# A nanobody against a DUF5615 family PIN-like protein

Our target is a DUF5615 family PIN-like protein from Thermomicrobium sp.

Target sequence: MQRTAGSPHVLAFLRDESAPKPLADWLERRGHRVVSLTELLPPGSPDDAVVAVAAREALIVLTCDQHFRDRQRHQHVAFLVLDIRPPQELIAIMERVVELIEAHSSWCQRNDHPFRATLTRNKYTVCR

Starting nanobody: EVQLVESGGGLVQAGGSLRLSCVASGIILSTLANAWYRQPPGNERDWVATITRSNPAYADSVKGRFTVSRDNAKNTLYLQMNSLEPEDTATYYCWDSSADIWGQGTLVTVSS

Every structure and binding outcome we will discuss is a computational estimate, and none has been measured.

## The CDR loops

Our first mutant changes alanine 33 to threonine, threonine 52 to valine and proline 56 to alanine, numbering sequentially along each chain. In CDR1, Ala33 rests on the target's Leu40. In CDR2, Thr52 packs against and hydrogen bonds to target Glu57, while the backbone of Pro56 bonds to target Arg56.

For predicted binding, this combination is very harmful. No reliable bound structure emerges, so we cannot tell which mutation is responsible, and we keep the starting design.

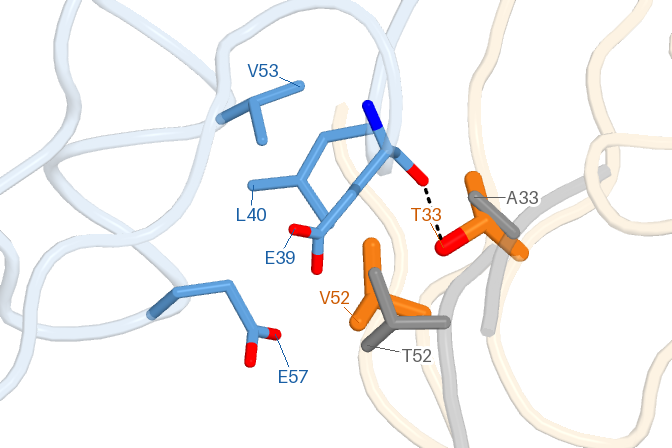
Threonine 52 to valine and alanine 33 to threonine, with old side chains gray, new ones orange, and target Glu39, Leu40, Val53 and Glu57 blue. Only one of the repeated predictions is pictured each time, with dashes for its possible hydrogen bonds; only those that persist from model to model count as bonds in the text.

Now take aspartate 100 to lysine, in CDR3, where Asp100 only grazes the target's Pro43. Were the binder to take on this mutation, the expected result would be an improvement in binding.

Lys100 hydrogen bonds to the backbone of target Thr38, plausibly because it offers reach and a donor group that aspartate lacks. Elsewhere, binder Asn55 gains a hydrogen bond to target Glu57, and binder Ala57 loses its packing against target Arg56. This becomes the running best.

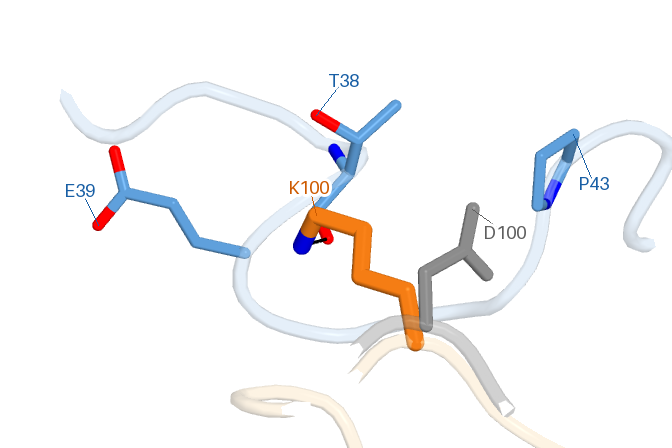
Aspartate 100 to lysine, beside target Thr38, Glu39 and Pro43.

Next come threonine 52 to serine, asparagine 55 to glutamine and alanine 57 to serine. Thr52 and Asn55 both hydrogen bond to target Glu57, and Ala57 lies against target Ala52 and Val53. With the running best as the baseline, these mutations lower predicted affinity.

Ser52 keeps its bond, but Gln55 trades its own for packing against target Arg56, and Ser57 makes only glancing contact. Either the lost bond or a hydroxyl facing a nonpolar patch could account for the decline.

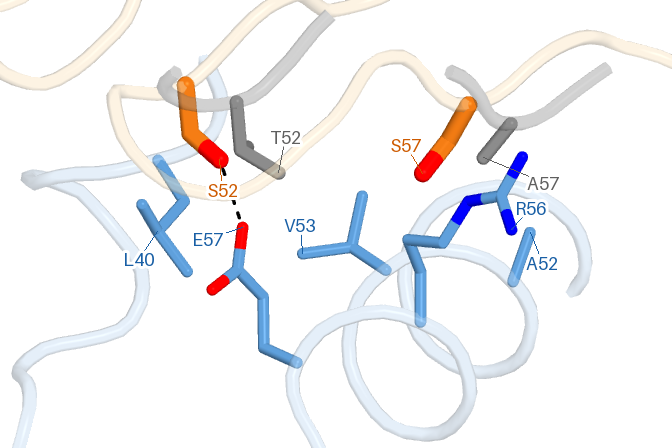
Threonine 52 to serine and alanine 57 to serine, with target Leu40, Ala52, Val53, Arg56 and Glu57.

Consider alanine 33 to valine, asparagine 55 to isoleucine and proline 56 to threonine. The original residues meet the target's Leu40, Glu57 and Arg56, respectively. If we introduce all three, what we see in the model is much looser binding.

The nanobody cannot be placed with confidence. As in the first mutant, Ala33 has grown a branch, which makes crowding a suspect, though an unproven one.

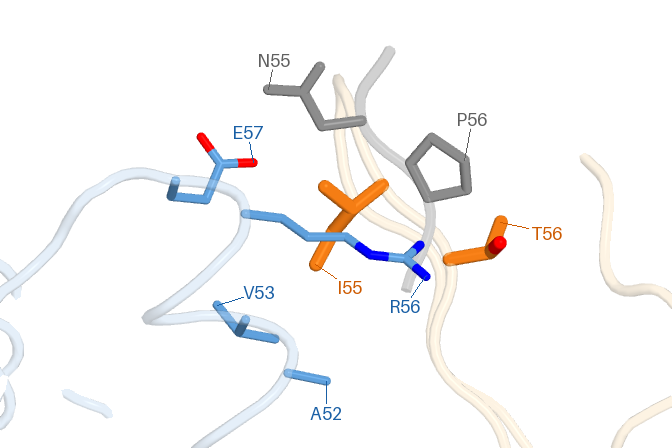
Asparagine 55 to isoleucine and proline 56 to threonine, near target Ala52, Val53, Arg56 and Glu57.

Now we combine leucine 32 to tyrosine, threonine 52 to isoleucine and serine 97 to arginine. Leu32 leans on target Glu39 and Leu40, Thr52 bonds to target Glu57, and Ser97 bonds to the backbone of target Glu39. Once these are introduced, the nanobody becomes a far weaker binder by prediction.

Yet the contacts look attractive. Tyr32 touches target Leu40, Ile52 lies against target Leu40, Val53 and Glu57, and Arg97 keeps the backbone bond while adding a salt bridge to Glu39. Binder Lys100, however, loses its bond to target Thr38, which may outweigh those gains.

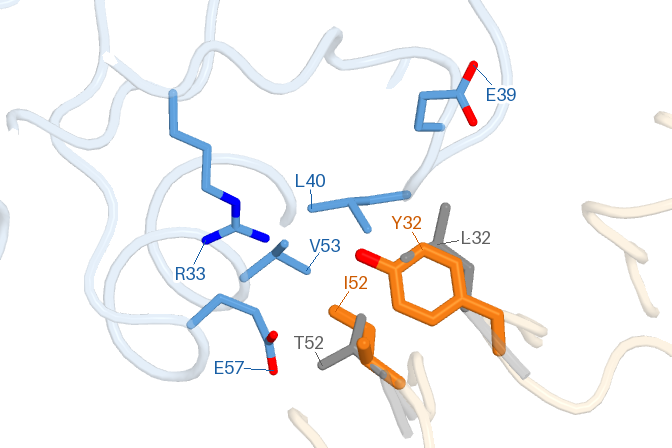
Threonine 52 to isoleucine and leucine 32 to tyrosine, with target Arg33, Glu39, Leu40, Val53 and Glu57.

## Facing the target's Thr38 and Glu57

What about lysine 100 to tyrosine, replacing the side chain that bonds to target Thr38? For computed binding, this mutation is strongly harmful.

Tyr100 settles against target Thr38 and Pro43 but makes no hydrogen bond. Apparently, ring packing here cannot substitute for lysine's bond or its charge.

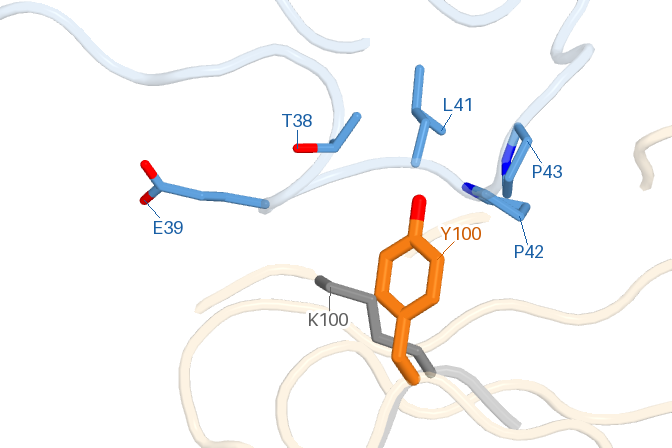
Lysine 100 to tyrosine, beside target Thr38, Glu39, Leu41, Pro42 and Pro43.

Our next mutant carries threonine 52 to isoleucine, serine 98 to threonine and lysine 100 to aspartate. Thr52 and Lys100 bond to the target's Glu57 and Thr38, while Ser98 has no consistent partner. Were the binder to take these on, we would expect essentially no change in binding, so the running best stands.

Asp100 again just brushes target Pro43, and Thr98 stays unengaged. Ile52 meets target Leu40, Val53 and Glu57, while binder Asn55 gains packing and a hydrogen bond with target Arg56. Those gains may offset giving up the lysine.

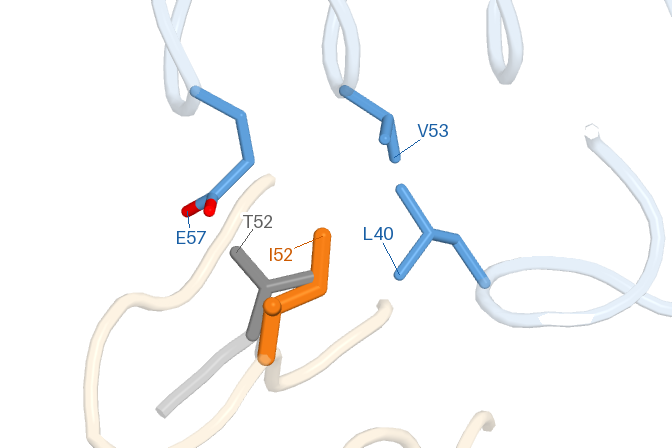
Threonine 52 to isoleucine, with target Leu40, Val53 and Glu57.

We stay with that partner of target Glu57 for threonine 52 to tryptophan. Against the running best, this lowers modelled affinity.

Trp52 reaches target Val35, Leu40 and Glu57 without the hydrogen bond, and binder Leu32 loses its hold on target Glu39 and Leu40. Since isoleucine also lacks that bond and seems tolerated, the ring's bulk is the likelier problem.

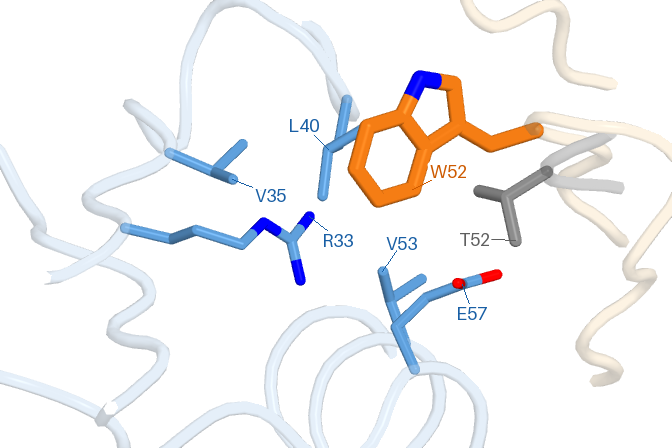
Threonine 52 to tryptophan, among target Arg33, Val35, Leu40, Val53 and Glu57.

## Along the target from Thr38 to Pro42

Back in CDR3, we try serine 97 to tyrosine. Ser97 hydrogen bonds to the backbone of target Glu39. If we introduce this mutation, we see much looser predicted binding.

There is no dependable complex to inspect. Serine sits close to the target's main chain, so there may be no room for a rigid ring.

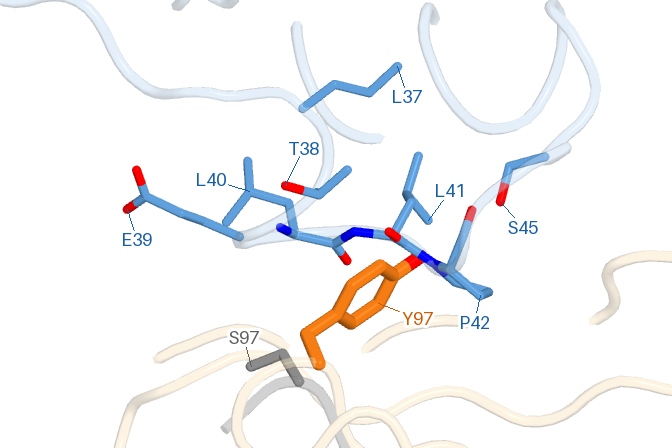
Serine 97 to tyrosine, laid onto the earlier design's pose, with target Leu37, Thr38, Glu39, Leu40, Leu41, Pro42 and Ser45.

Nearby is tryptophan 95 to leucine. Trp95 spans the target's Leu40, Leu41 and Pro42. Once leucine is in place, the nanobody is predicted to be a much weaker binder.

Its position on the target becomes uncertain. Leucine is hydrophobic too, so this patch probably needs the broad, flat surface of tryptophan.

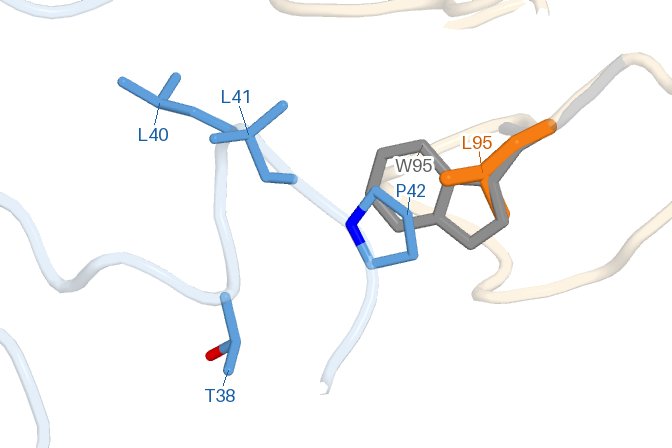
Tryptophan 95 to leucine, overlaid on the earlier design's pose, with target Thr38, Leu40, Leu41 and Pro42.

Then comes lysine 100 to leucine, again replacing the partner of target Thr38. For binding as modelled, this is very damaging.

Leu100 hardly reaches Thr38, and binder Asn55 loses its bond to target Glu57. Together with aspartate and tyrosine, this suggests that the position favors a long, positively charged donor.

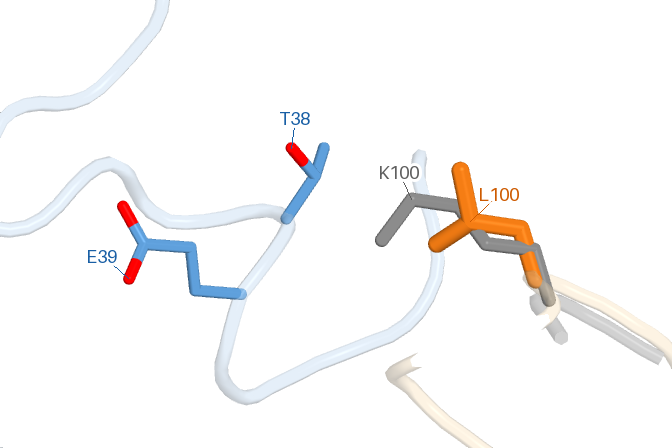
Lysine 100 to leucine, next to target Thr38 and Glu39.

In CDR1, we change leucine 32 to histidine, where Leu32 lies against target Glu39 and Leu40. Were the binder to adopt it, predicted binding would be about the same.

His32 makes no lasting contact with the target, so leucine's packing probably contributes little. The running best keeps Leu32.

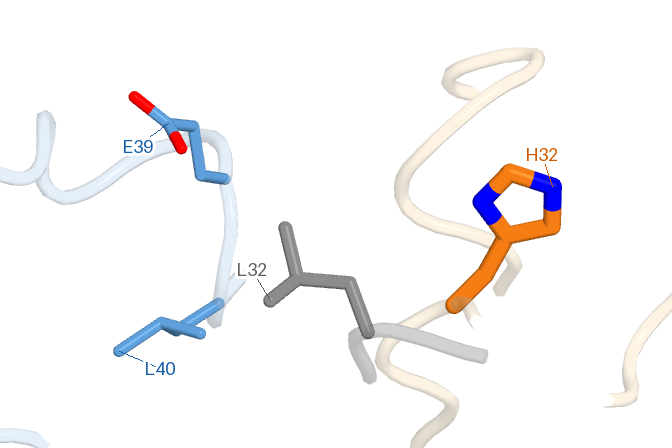
Leucine 32 to histidine, with target Glu39 and Leu40.

One residue along, alanine 33 to phenylalanine replaces the methyl group resting on target Leu40. Relative to the running best, this sharply lowers computed affinity.

The model offers no convincing arrangement of the two proteins. Alanine probably fills a tight space, which would fit the earlier mutants containing threonine or valine here.

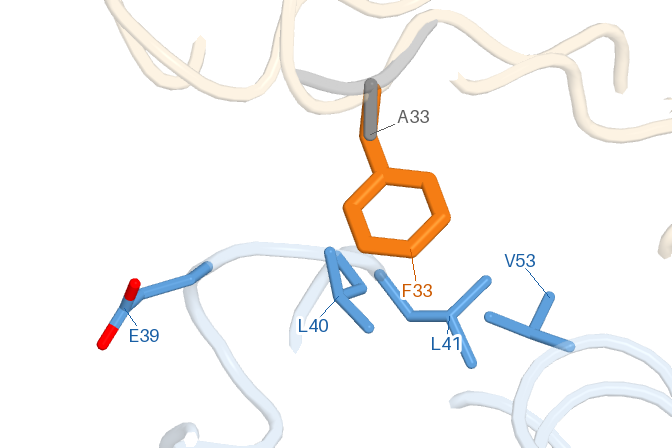
Alanine 33 to phenylalanine, placed on the earlier design's pose, with target Glu39, Leu40, Leu41 and Val53.

## CDR2 and the neighboring loops

Now take alanine 33 to tyrosine, threonine 52 to aspartate and proline 56 to tyrosine, whose present partners are the target's Leu40, Glu57 and Arg56. If we introduce these, the prediction shows far looser binding.

No trustworthy complex results. Crowding at binder position 33 is plausible, as is repulsion between Asp52 and target Glu57, but we cannot separate the effects.

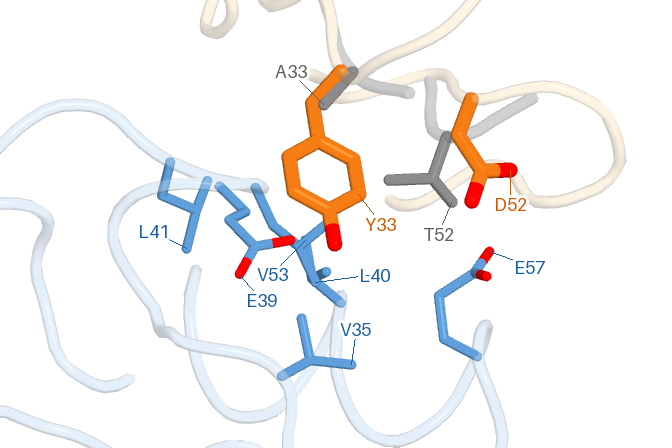
Alanine 33 to tyrosine and threonine 52 to aspartate, laid onto the earlier design's pose, with target Val35, Glu39, Leu40, Leu41, Val53 and Glu57.

Another mutant joins threonine 52 to lysine, serine 97 to leucine and lysine 100 to arginine. The old residues hydrogen bond to target Glu57, Glu39 and Thr38, respectively. With these in place, the nanobody becomes a much weaker binder in the model.

Its placement is too doubtful for contacts to explain why. We can note that every enlargement of Ser97 so far accompanies a large predicted loss.

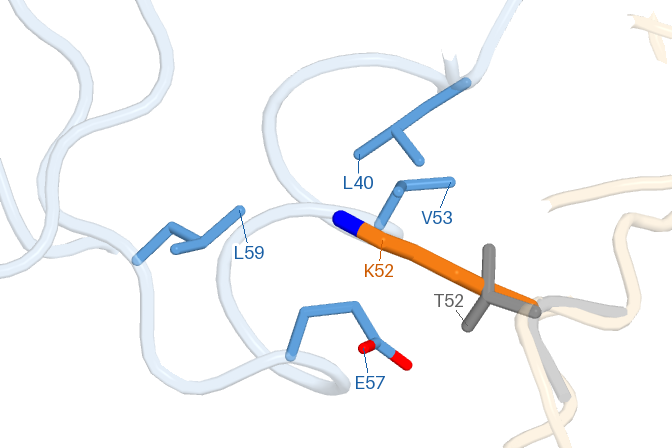
Threonine 52 to lysine, overlaid on the earlier design's pose, with target Leu40, Val53, Glu57 and Leu59.

Next are leucine 32 to lysine, proline 56 to glutamate and tryptophan 95 to methionine. Leu32 touches target Glu39 and Leu40, Pro56 bonds through its backbone to target Arg56, and Trp95 covers target Leu40 through Pro42. For expected binding, the set is severely harmful.

Again we have no reliable structure. Losing Trp95 may be enough, given what leucine does there alone.

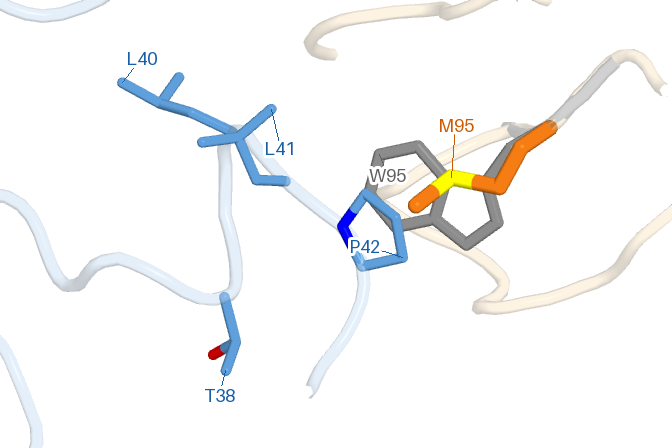
Tryptophan 95 to methionine, placed on the earlier design's pose, with target Thr38, Leu40, Leu41 and Pro42.

Here is proline 56 to alanine by itself, at the residue whose backbone bonds to target Arg56. Were the binder to take it on, the predicted result would be improved binding.

Ala56 keeps that bond, and binder Asn55 gains packing and a hydrogen bond with Arg56, although binder Leu32 slips off target Leu40. Removing proline's ring may let the loop settle more comfortably. We carry Ala56 forward, and suspicion in our first mutant shifts toward its other two mutations.

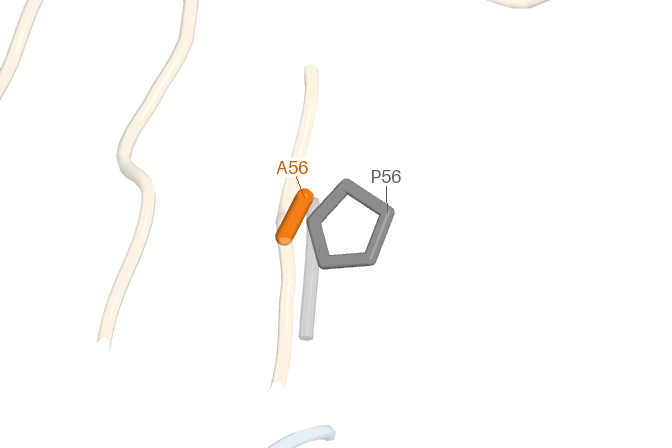
Proline 56 to alanine, with no target residue near enough to be drawn.

On that background we make threonine 52 to isoleucine, serine 54 to threonine and alanine 57 to valine. Thr52 bonds to target Glu57, Ser54 has no stable contact, and Ala57 rests on target Ala52 and Val53. With the running best as the baseline, these raise predicted affinity, and we keep them.

Ile52 fits against target Leu40, Val53 and Glu57, Val57 meets target Ala52 and Arg56, and Thr54 remains unengaged. Binder Arg53 gains a salt bridge to target Glu57, and binder Leu32 returns to target Leu40, while binder Asn55 and Ala56 lose hydrogen bonds to target Arg56. Broader packing and the salt bridge probably outweigh those losses, but no single mutation can claim the credit.

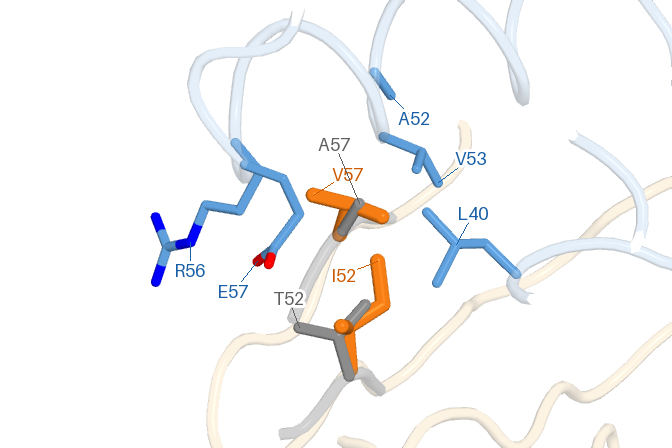
Threonine 52 to isoleucine and alanine 57 to valine, with target Leu40, Ala52, Val53, Arg56 and Glu57.

## The whole interface

That mutant is our best overall, carrying Ile52, Thr54, Ala56, Val57 and Lys100. Its interface is confidently modelled, and it is predicted to bind far better than the start.

Final sequence: EVQLVESGGGLVQAGGSLRLSCVASGIILSTLANAWYRQPPGNERDWVATIIRTNAVYADSVKGRFTVSRDNAKNTLYLQMNSLEPEDTATYYCWDSSAKIWGQGTLVTVSS

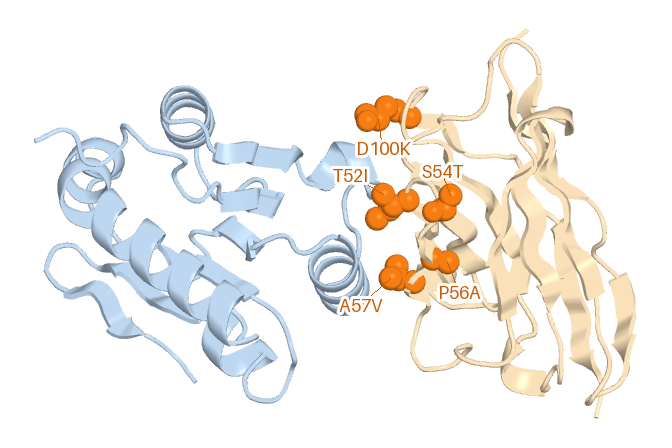
The final complex, with the target pale blue, the binder pale orange, and side chains that differ from the start as orange spheres.

So what does this target want? The predictions favor aromatic cover for its Leu40, Leu41 and Pro42, supplied by binder Trp95. Framework Tyr37 and Trp102 also meet target Pro42, and framework Trp47 lies against target Pro46, Asp48, Ala49 and Ala52, though no mutant tests these three.

Around that core, they favor small binder residues at Ala33 and Ser97, and Lys100 to bond with the target's Thr38 backbone. In CDR2 they favor alanine over proline at 56 and, as a set with Thr54, moderately sized hydrophobic residues at 52 and 57, leaving binder Arg53 and Asn55 as polar partners for target Glu57. Binder position 32 appears more forgiving.

They argue against enlarging binder positions 33 or 97, shrinking Trp95, putting tryptophan at 52, or exchanging Lys100 for leucine or tyrosine.